Biochemist: The target is the pectinesterase inhibitor domain from Dillenia turbinata.

Target sequence: MSSRPSMSPKFFILFHVVFSVIVASQGDPVEDICNKTPYPNLCTSIAKEAGVKEADAKKIGLAVFEKDNAKAIETLNFIKQLLNQKPDPSILKPLQDCSGSYEAVVTEMGPIRDGLALGNPKFAEQYANSCATEANNCEGYFPPSKSPLTDKNKDVHDLSAVIATLAHLLL

Starting binder: MSEIEEEIYRLIDLAQSSLDSGTPFSSDDFDKLTDLIDKEYPGSSPSDRIKRALLMIELLKLAYPDGKPNIDEKNQ

Co-folded model of the target and the binder:
Amino acid sequence: MSSRPSMSPKFFILFHVVFSVIVASQGDPVEDICNKTPYPNLCTSIAKEAGVKEADAKKIGLAVFEKDNAKAIETLNFIKQLLNQKPDPSILKPLQDCSGSYEAVVTEMGPIRDGLALGNPKFAEQYANSCATEANNCEGYFPPSKSPLTDKNKDVHDLSAVIATLAHLLL
Amino acid sequence: MSEIEEEIYRLIDLAQSSLDSGTPFSSDDFDKLTDLIDKEYPGSSPSDRIKRALLMIELLKLAYPDGKPNIDEKNQ
């Protein structure tokens, strides 16, 4: 059975597909790292805003951390503002429970930062996963469609999940 | 105070003594301390998570004063 190479349409198409994949994989080094995270566009936009140009999971992780930490503090302060405004009884206990959760989240930002900065990524991953879980727990405390925190909880969850993956890449 | 919590503070005191004397903190003692912290404060409540995180911040400051290792080095 002859096995000579030929210019058949199937062989030509496979050659072009392989070549295109190779060219695409020489793209943006920040995107190469961020595409491994569960939220590639979130990761990429933050890293580029921070001026990260290299495939450097630590630098990208620290840039994402700054956004996550700021959002966590903002969310805790917002919860405290809502509690001070005598909220609807149906969301009072959920808000109190979220206040406790976000005090933990804000405190846990310390080990995340230090784990990334000092070369202990397993602790950064552990505490980032905890923050993501806490944001989801807070959202789940509210009756259906009653959460005033849905976007803030999603932001903290997604940012923390990106950090957890970036920390995992550094193990 | 529980026996685990007493041992955590004993190991933290030993870590501080190592820092003060310039002797690297043992990586085995570091791992033991992190395991005890996770055991005593498993994270089932926000107060556990806060206490665990505060102790970990302190431990990392002792192990990495001024951002440089003061712990016998594993591969970086």
């Amino acid at each position: 059975m002859s096995s000579r190479p030929s210019m058949s349409p199937k062989f030509f198409i496979l050659f072009h597909v392989v070549f295109s994949v190779i060219v695409a994989s020489q793209g943006d080094p920040v995107e190469d790292i961020c595409n491994k995270t569960p939220y590639p566009n979130l990761c990429t936009s933050i890293a580029k805003e921070a001026g990260v140009k290299e495939a450097d999971a630590k630098k990208i992780g620290l840039a994402v951390f700054e956004k996550d930490n700021a959002k966590a503090i903002e969310t805790l302060n917002f919860i405290k503002q809502l509690l001070n405004q005598k909220p609807d009884p149906s969301i009072l206990k959920p808000l109190q429970d979220c206040s406790g959760s976000y005090e933990a989240v804000v405190t846990e930002m310390g080990p995340i930062r230090d784990g990334l900065a000092l070369g202990n990524p397993k602790f950064a991953e552990q505490y980032a996963n905890s923050c993501a879980t806490e944001a989801n727990n807070c959202e789940g405390y509210f009756p259906p469609s009653k959460s005033p925190l849905t976007d803030k909880n999603k932001d903290v969850h997604d940012l923390s999940a990106v950090i957890a993956t970036l920390a995992h890449l550094l193990l | 105070m529980s026996e685990i919590e007493e041992e955590i503070y004993r190991l933290i005191d030993l870590a501080q003594s190592s820092l003060d004397s310039g002797t690297p903190f043992s990586s085995d003692d570091f791992d033991k301390l992190t395991d005890l912290i996770d055991k005593e404060y498993p994270g089932s409540s926000p107060s556990d998570r806060i206490k665990r995180a505060l102790l970990m911040i302190e431990l990392l400051k002792l192990a990495y004063p001024d951002g440089k290792p003061n712990i016998d080095e594993k591969n970086q």

Structural biologist: All structures and effects on binding here come from prediction, and none is a laboratory measurement.

Biochemist: What happens with Ala53Glu + Leu60Ile, in the binder's third helix?

Structural biologist: The predicted effect is strongly negative, so the starting design remains the baseline. Ala53 fits against the target's Thr107, Glu108 and Pro111, while Leu60 only grazes Asp114, Leu118 and Asn120. The new design has no reliable placement on the target. A larger, acidic side chain beside Glu108 could crowd and repel it, though the two changes cannot be separated here.

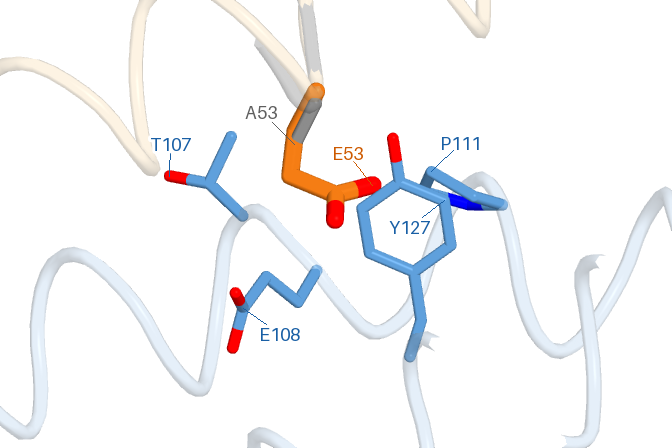
Ala53Glu overlaid on the earlier pose near Thr107, Glu108 and Pro111, with the old side chain gray, the new one orange and target residues blue. In every panel, a dashed line is a polar contact in that particular model; a bond that most other predictions lack is treated as absent in the text.

Biochemist: And Ala53Gln alone?

Structural biologist: It is predicted to impair binding severely, and again the binder's position becomes uncertain. Glutamine is uncharged and about the size of glutamate, which suggests that the space by the target's Thr107, Glu108 and Pro111 is too tight for either. Ala53 stays.

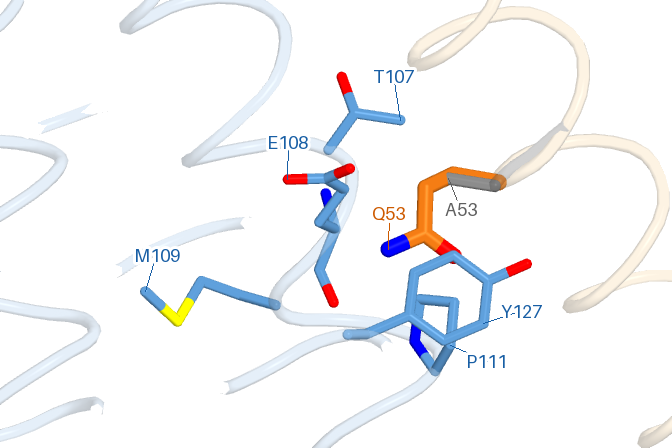
Ala53Gln overlaid on the earlier pose near the target's Thr107, Glu108 and Pro111.

Biochemist: What about Arg49Glu + Ile57Lys, on the same helix?

Structural biologist: That design is expected to be a much weaker binder and is dropped. Arg49 lies against the target's Glu108 and forms a salt bridge with Glu134, while Ile57 covers Gly110 and Pro111. No trustworthy pose emerges after the changes. Putting a negative charge between two glutamates is a plausible cause, but the lysine may contribute.

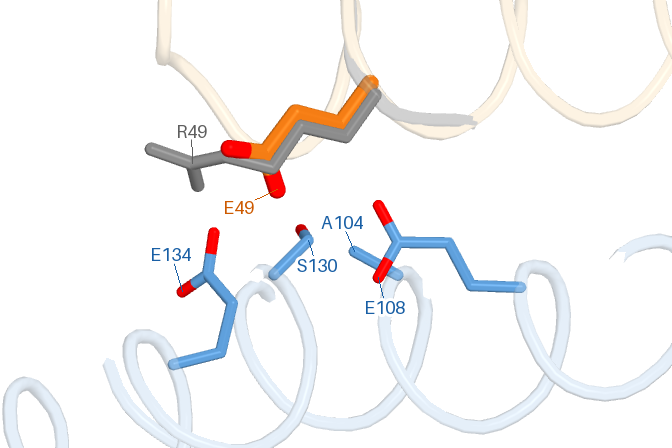
Arg49Glu near the target's Ala104, Glu108, Ser130 and Glu134.

Biochemist: How does Ile8Val + Leu19His fare, in the first helix?

Structural biologist: The predicted effect is positive, and this becomes the baseline. Neither position keeps a consistent contact with the target before or after, so the contacts do not explain the gain.

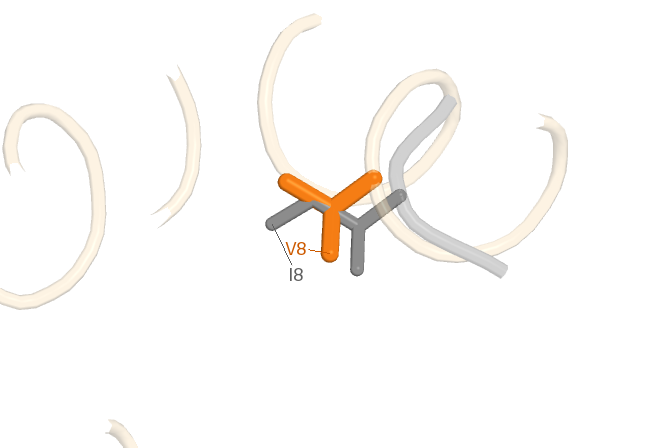
Ile8Val, with no target residue close enough to draw.

Biochemist: What does Arg52Phe + Tyr64His do?

Structural biologist: It is predicted to impair binding greatly, so the baseline stands. In the third helix, Arg52 makes a salt bridge with the target's Glu108 and leans on Tyr127. In the following loop, Tyr64 touches Leu118 and hydrogen-bonds to Asn120. The new design cannot be placed with confidence. Phenylalanine lacks the charge and histidine has a shorter reach, and either could matter.

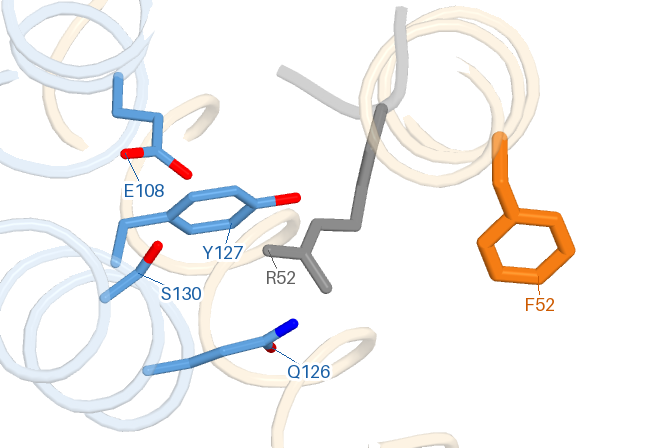
Arg52Phe overlaid on the earlier pose near the target's Glu108, Gln126 and Tyr127.

Biochemist: And Met56His + Ile57Trp, in the middle of the third helix?

Structural biologist: This is expected to be a stronger binder, and both changes join the baseline. Met56 touches the target's Pro111, Phe123 and Tyr127. His56 gives up Pro111, keeps the aromatic neighbors and hydrogen-bonds to Tyr127. Trp57 covers Gly110 and Pro111 as isoleucine does, but also reaches Asp114 with a hydrogen bond.

Nearby, the binder's Arg52 trades its Glu108 salt bridge for a backbone hydrogen bond to Tyr127, Ala53 swaps Thr107 and Pro111 for Tyr127, and Leu60 settles against Asn120. Rings that both pack and hydrogen-bond seem to suit this partly polar surface, though neither change can take sole credit.

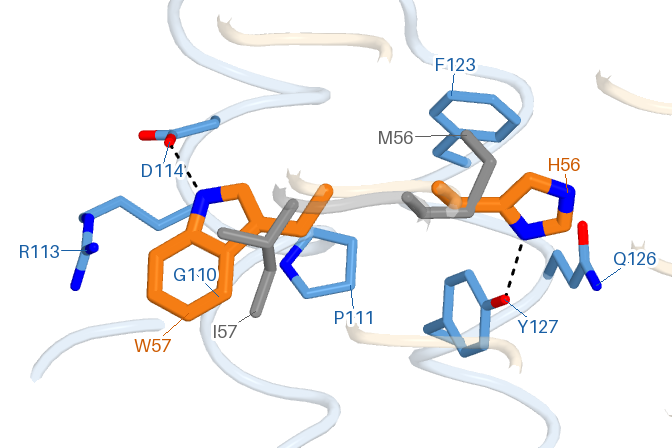
Met56His + Ile57Trp near the target's Gly110, Pro111, Asp114, Phe123 and Tyr127.

Biochemist: What follows from Arg49Ser?

Structural biologist: The predicted effect is negative, and Arg49 stays. Serine only brushes the target's Ala104, Glu108, Ser130 and Glu134, so the salt bridge to Glu134 disappears. The binder's Ala53 gains a backbone hydrogen bond to Tyr127, apparently without compensating. This acidic patch seems to favor a long, positive side chain.

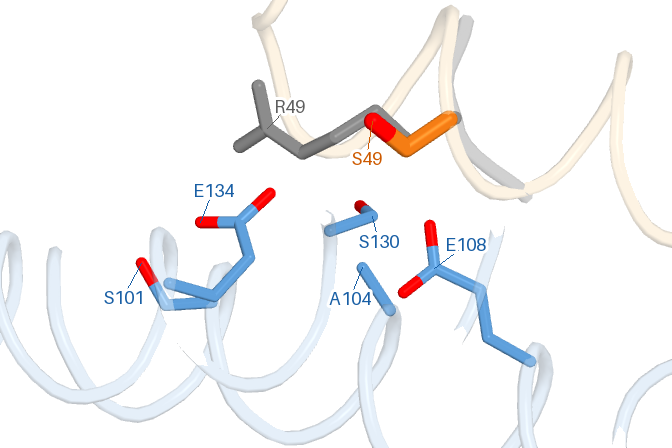
Arg49Ser near the target's Ala104, Glu108, Ser130 and Glu134.

Biochemist: How about Leu54Asn + Trp57Arg, also in the third helix?

Structural biologist: Predicted binding is essentially unchanged, so the baseline holds. Asn54 loses most of leucine's contact with the target's Thr107. Arg57 still spans Gly110 and Pro111, and replaces the hydrogen bond to Asp114 with a salt bridge. Elsewhere, the binder's Arg49 gains a salt bridge with Glu108, while Tyr64 leaves Leu118. Both changes may be tolerated, or their effects may cancel.

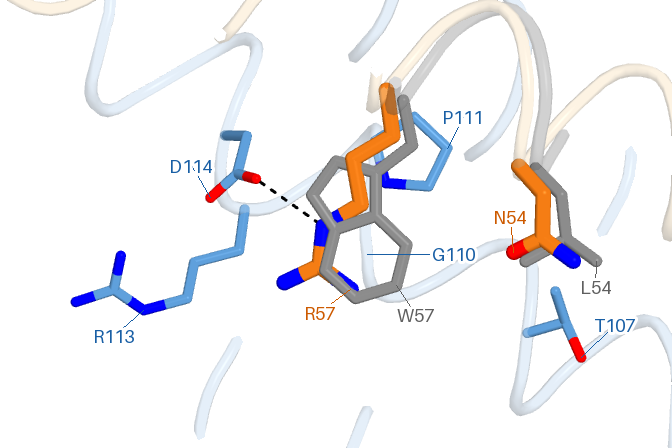
Leu54Asn + Trp57Arg near the target's Thr107, Gly110, Pro111 and Asp114.

Biochemist: And Lys61Arg, further along that helix?

Structural biologist: It is predicted to improve binding and is carried into the baseline. Lys61 only skims the target's Asp114, and Arg61 has no lasting target contact. The charge is the same, and the contacts offer no explanation.

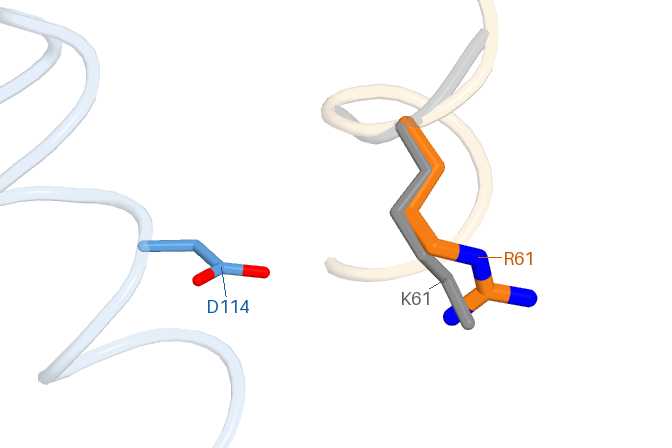
Lys61Arg near the target's Asp114.

Biochemist: What comes of Phe30Met + Tyr64Met?

Structural biologist: We expect a far weaker binder, and neither change is kept. Phe30, in the second helix, has by now only a faint contact with the target's Asn120, which methionine loses. Met64 still touches Leu118 but lacks tyrosine's hydrogen bond to Asn120. That loss may matter, although replacing Phe30 could also disturb the binder's own packing.

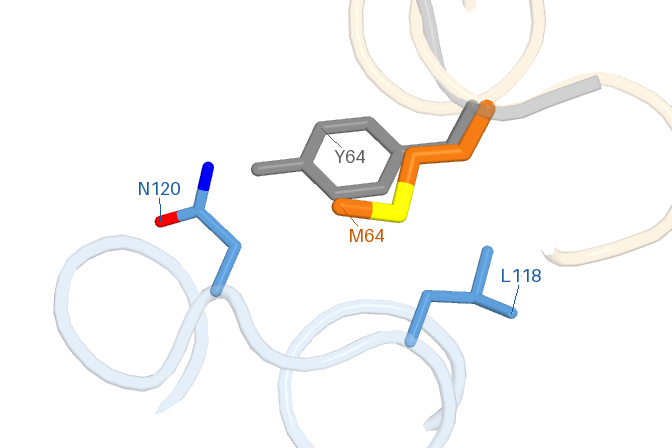
Tyr64Met near the target's Leu118 and Asn120.

Biochemist: What about Ile50Leu, early in the third helix?

Structural biologist: The predicted effect is strongly negative, so isoleucine stays. Ile50 rests on the target's Glu103, Ala104 and Thr107. Leucine keeps Ala104 and Thr107 but misses Glu103, and the binder's Pro46 loses contact with Gly100. These side chains are isomers, so shape is the likely issue: branching close to the backbone seems to seat this end of the helix better.

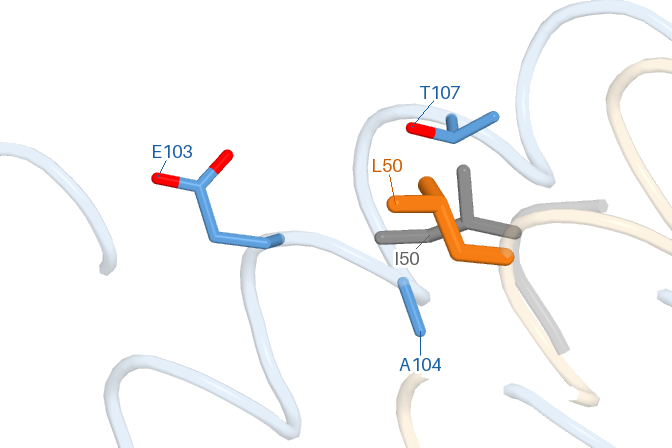
Ile50Leu near the target's Glu103, Ala104 and Thr107.

Biochemist: And Tyr64Gln by itself, in the loop?

Structural biologist: It is predicted to impair binding and is set aside. Glutamine maintains contact with the target's Leu118 but, although polar, does not reproduce the hydrogen bond to Asn120. The binder's Arg52 also slips off Tyr127, while Arg49 gains contacts with Ala104, Glu108 and Ser130. Tyrosine's rigid ring probably holds its hydroxyl where Asn120 can use it.

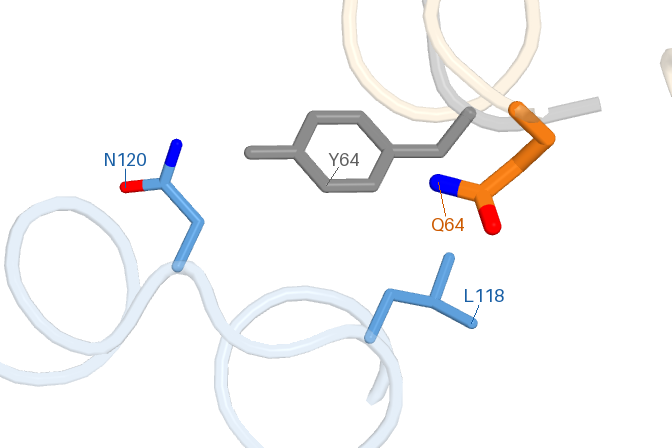
Tyr64Gln near the target's Leu118 and Asn120.

Biochemist: What does Val8Ile do, restoring the original residue in the first helix?

Structural biologist: The predicted effect is neutral, and the baseline keeps valine. Neither residue has a steady contact with the target. This hints that Leu19His drove the earlier gain, although the surrounding design has changed since then.

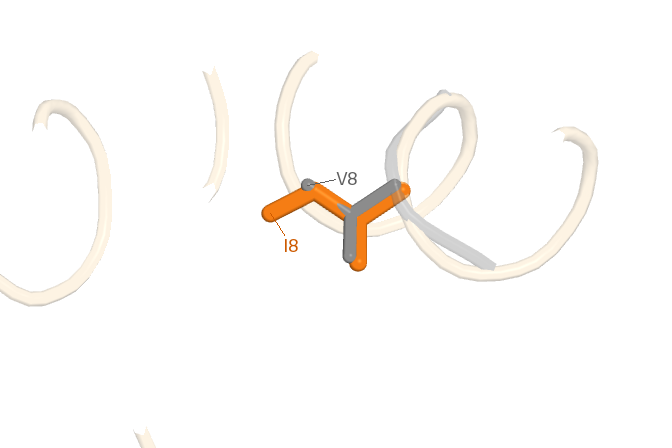
Val8Ile, with no target residue near enough to show.

Biochemist: How does Trp57Asn turn out?

Structural biologist: It is expected to be a weaker binder, so Trp57 stays. Asparagine still touches the target's Gly110, Pro111 and Asp114, and even retains the hydrogen bond to Asp114. The binder's Arg52 loses its side-chain contact with Tyr127, while Arg49 picks up Ala104, Glu108 and Ser130. The hydrogen bond alone appears insufficient, and a large side chain, whether tryptophan or arginine, may cover this surface better.

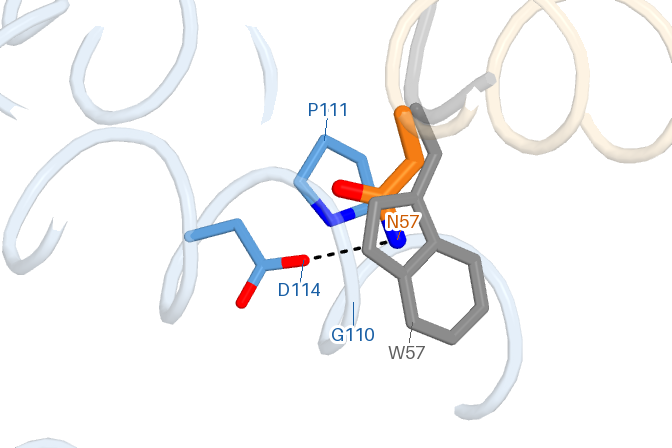
Trp57Asn near the target's Gly110, Pro111 and Asp114.

Biochemist: And His56Leu + Tyr64Ile?

Structural biologist: That pair is predicted to impair binding heavily, leaving the baseline as it is. Leu56 still meets the target's Phe123 and Tyr127, and Ile64 meets Leu118 and Asn120, but the hydrogen bonds to Tyr127 and Asn120 vanish. The binder's Asp38 also loses its hydrogen bond to Gln126, and Arg52 lets go of Tyr127, although Ala53 regains Thr107. Nonpolar contact seems a poor substitute for these polar links, but the loss cannot be assigned to one change.

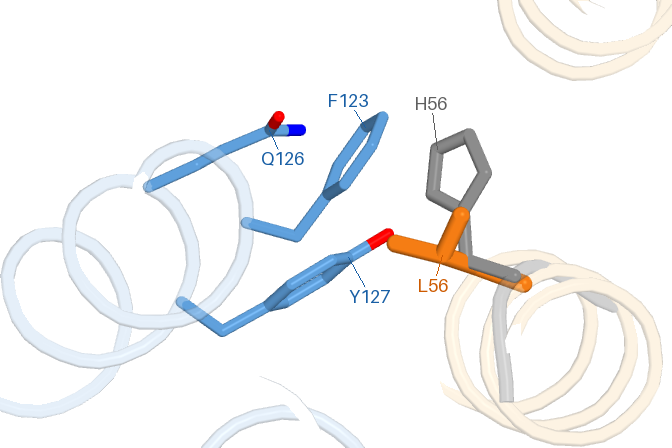
His56Leu near the target's Phe123, Gln126 and Tyr127.

Biochemist: What about Arg52Lys + Leu60Tyr, both in the third helix?

Structural biologist: The predicted effect is strongly negative, and the design is discarded. Lys52 preserves the backbone hydrogen bond to the target's Tyr127 but loses arginine's packing against it. Tyr60 keeps leucine's contacts with Asp114, Asn120 and Phe123, adds Leu118, and hydrogen-bonds to the backbone of Leu118 and Gly119. Those additions do not explain the decline. Arginine's flat tip may be missed, or tyrosine may be too bulky.

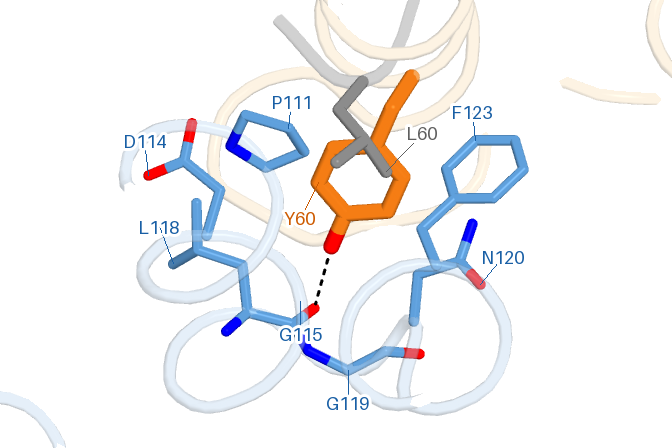
Leu60Tyr near the target's Asp114, Leu118, Gly119, Asn120 and Phe123.

Biochemist: Which design is best overall?

Structural biologist: The one carrying Ile8Val + Leu19His + Met56His + Ile57Trp + Lys61Arg. It is expected to be a much stronger binder than the start, and its interface is predicted with confidence.

Final binder: MSEIEEEVYRLIDLAQSSHDSGTPFSSDDFDKLTDLIDKEYPGSSPSDRIKRALLHWELLRLAYPDGKPNIDEKNQ

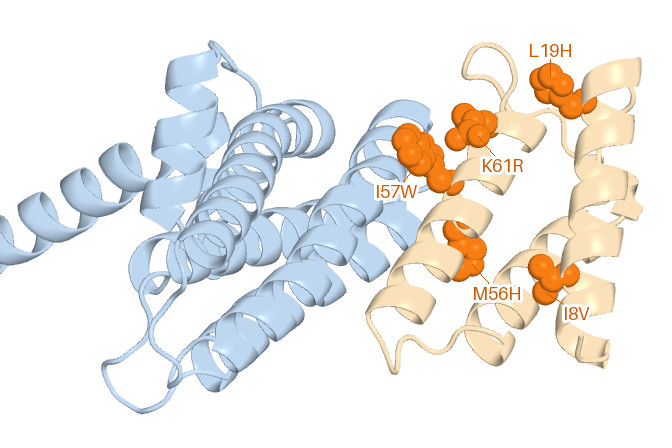
The final complex, with the target pale blue, the binder pale orange and side chains that differ from the start as orange spheres.

Biochemist: What does this target want from a binder?

Structural biologist: The predictions favor an interface carried by the binder's third helix. They favor arginine at 49 for the target's Glu134, isoleucine at 50 against Glu103, Ala104 and Thr107, and a small alanine at 53 beside Glu108 and Tyr127. Position 57 suits a large side chain that covers Gly110 and Pro111 and bonds to Asp114, such as tryptophan or perhaps arginine. In the loop, they favor tyrosine at 64, linking Leu118 and Asn120.

The binder's His56 and Arg52 against the target's Tyr127, and Leu60 against Asp114, Asn120 and Phe123, also look worth keeping, though that evidence comes from paired changes. From the second helix, Thr34 and Asp38 add contacts with Phe123 and Gln126.

The predictions argue against a short or acidic residue at 49, leucine at 50, added bulk at 53, a small residue at 57, and replacements at 64 that lose the hydrogen bond to Asn120.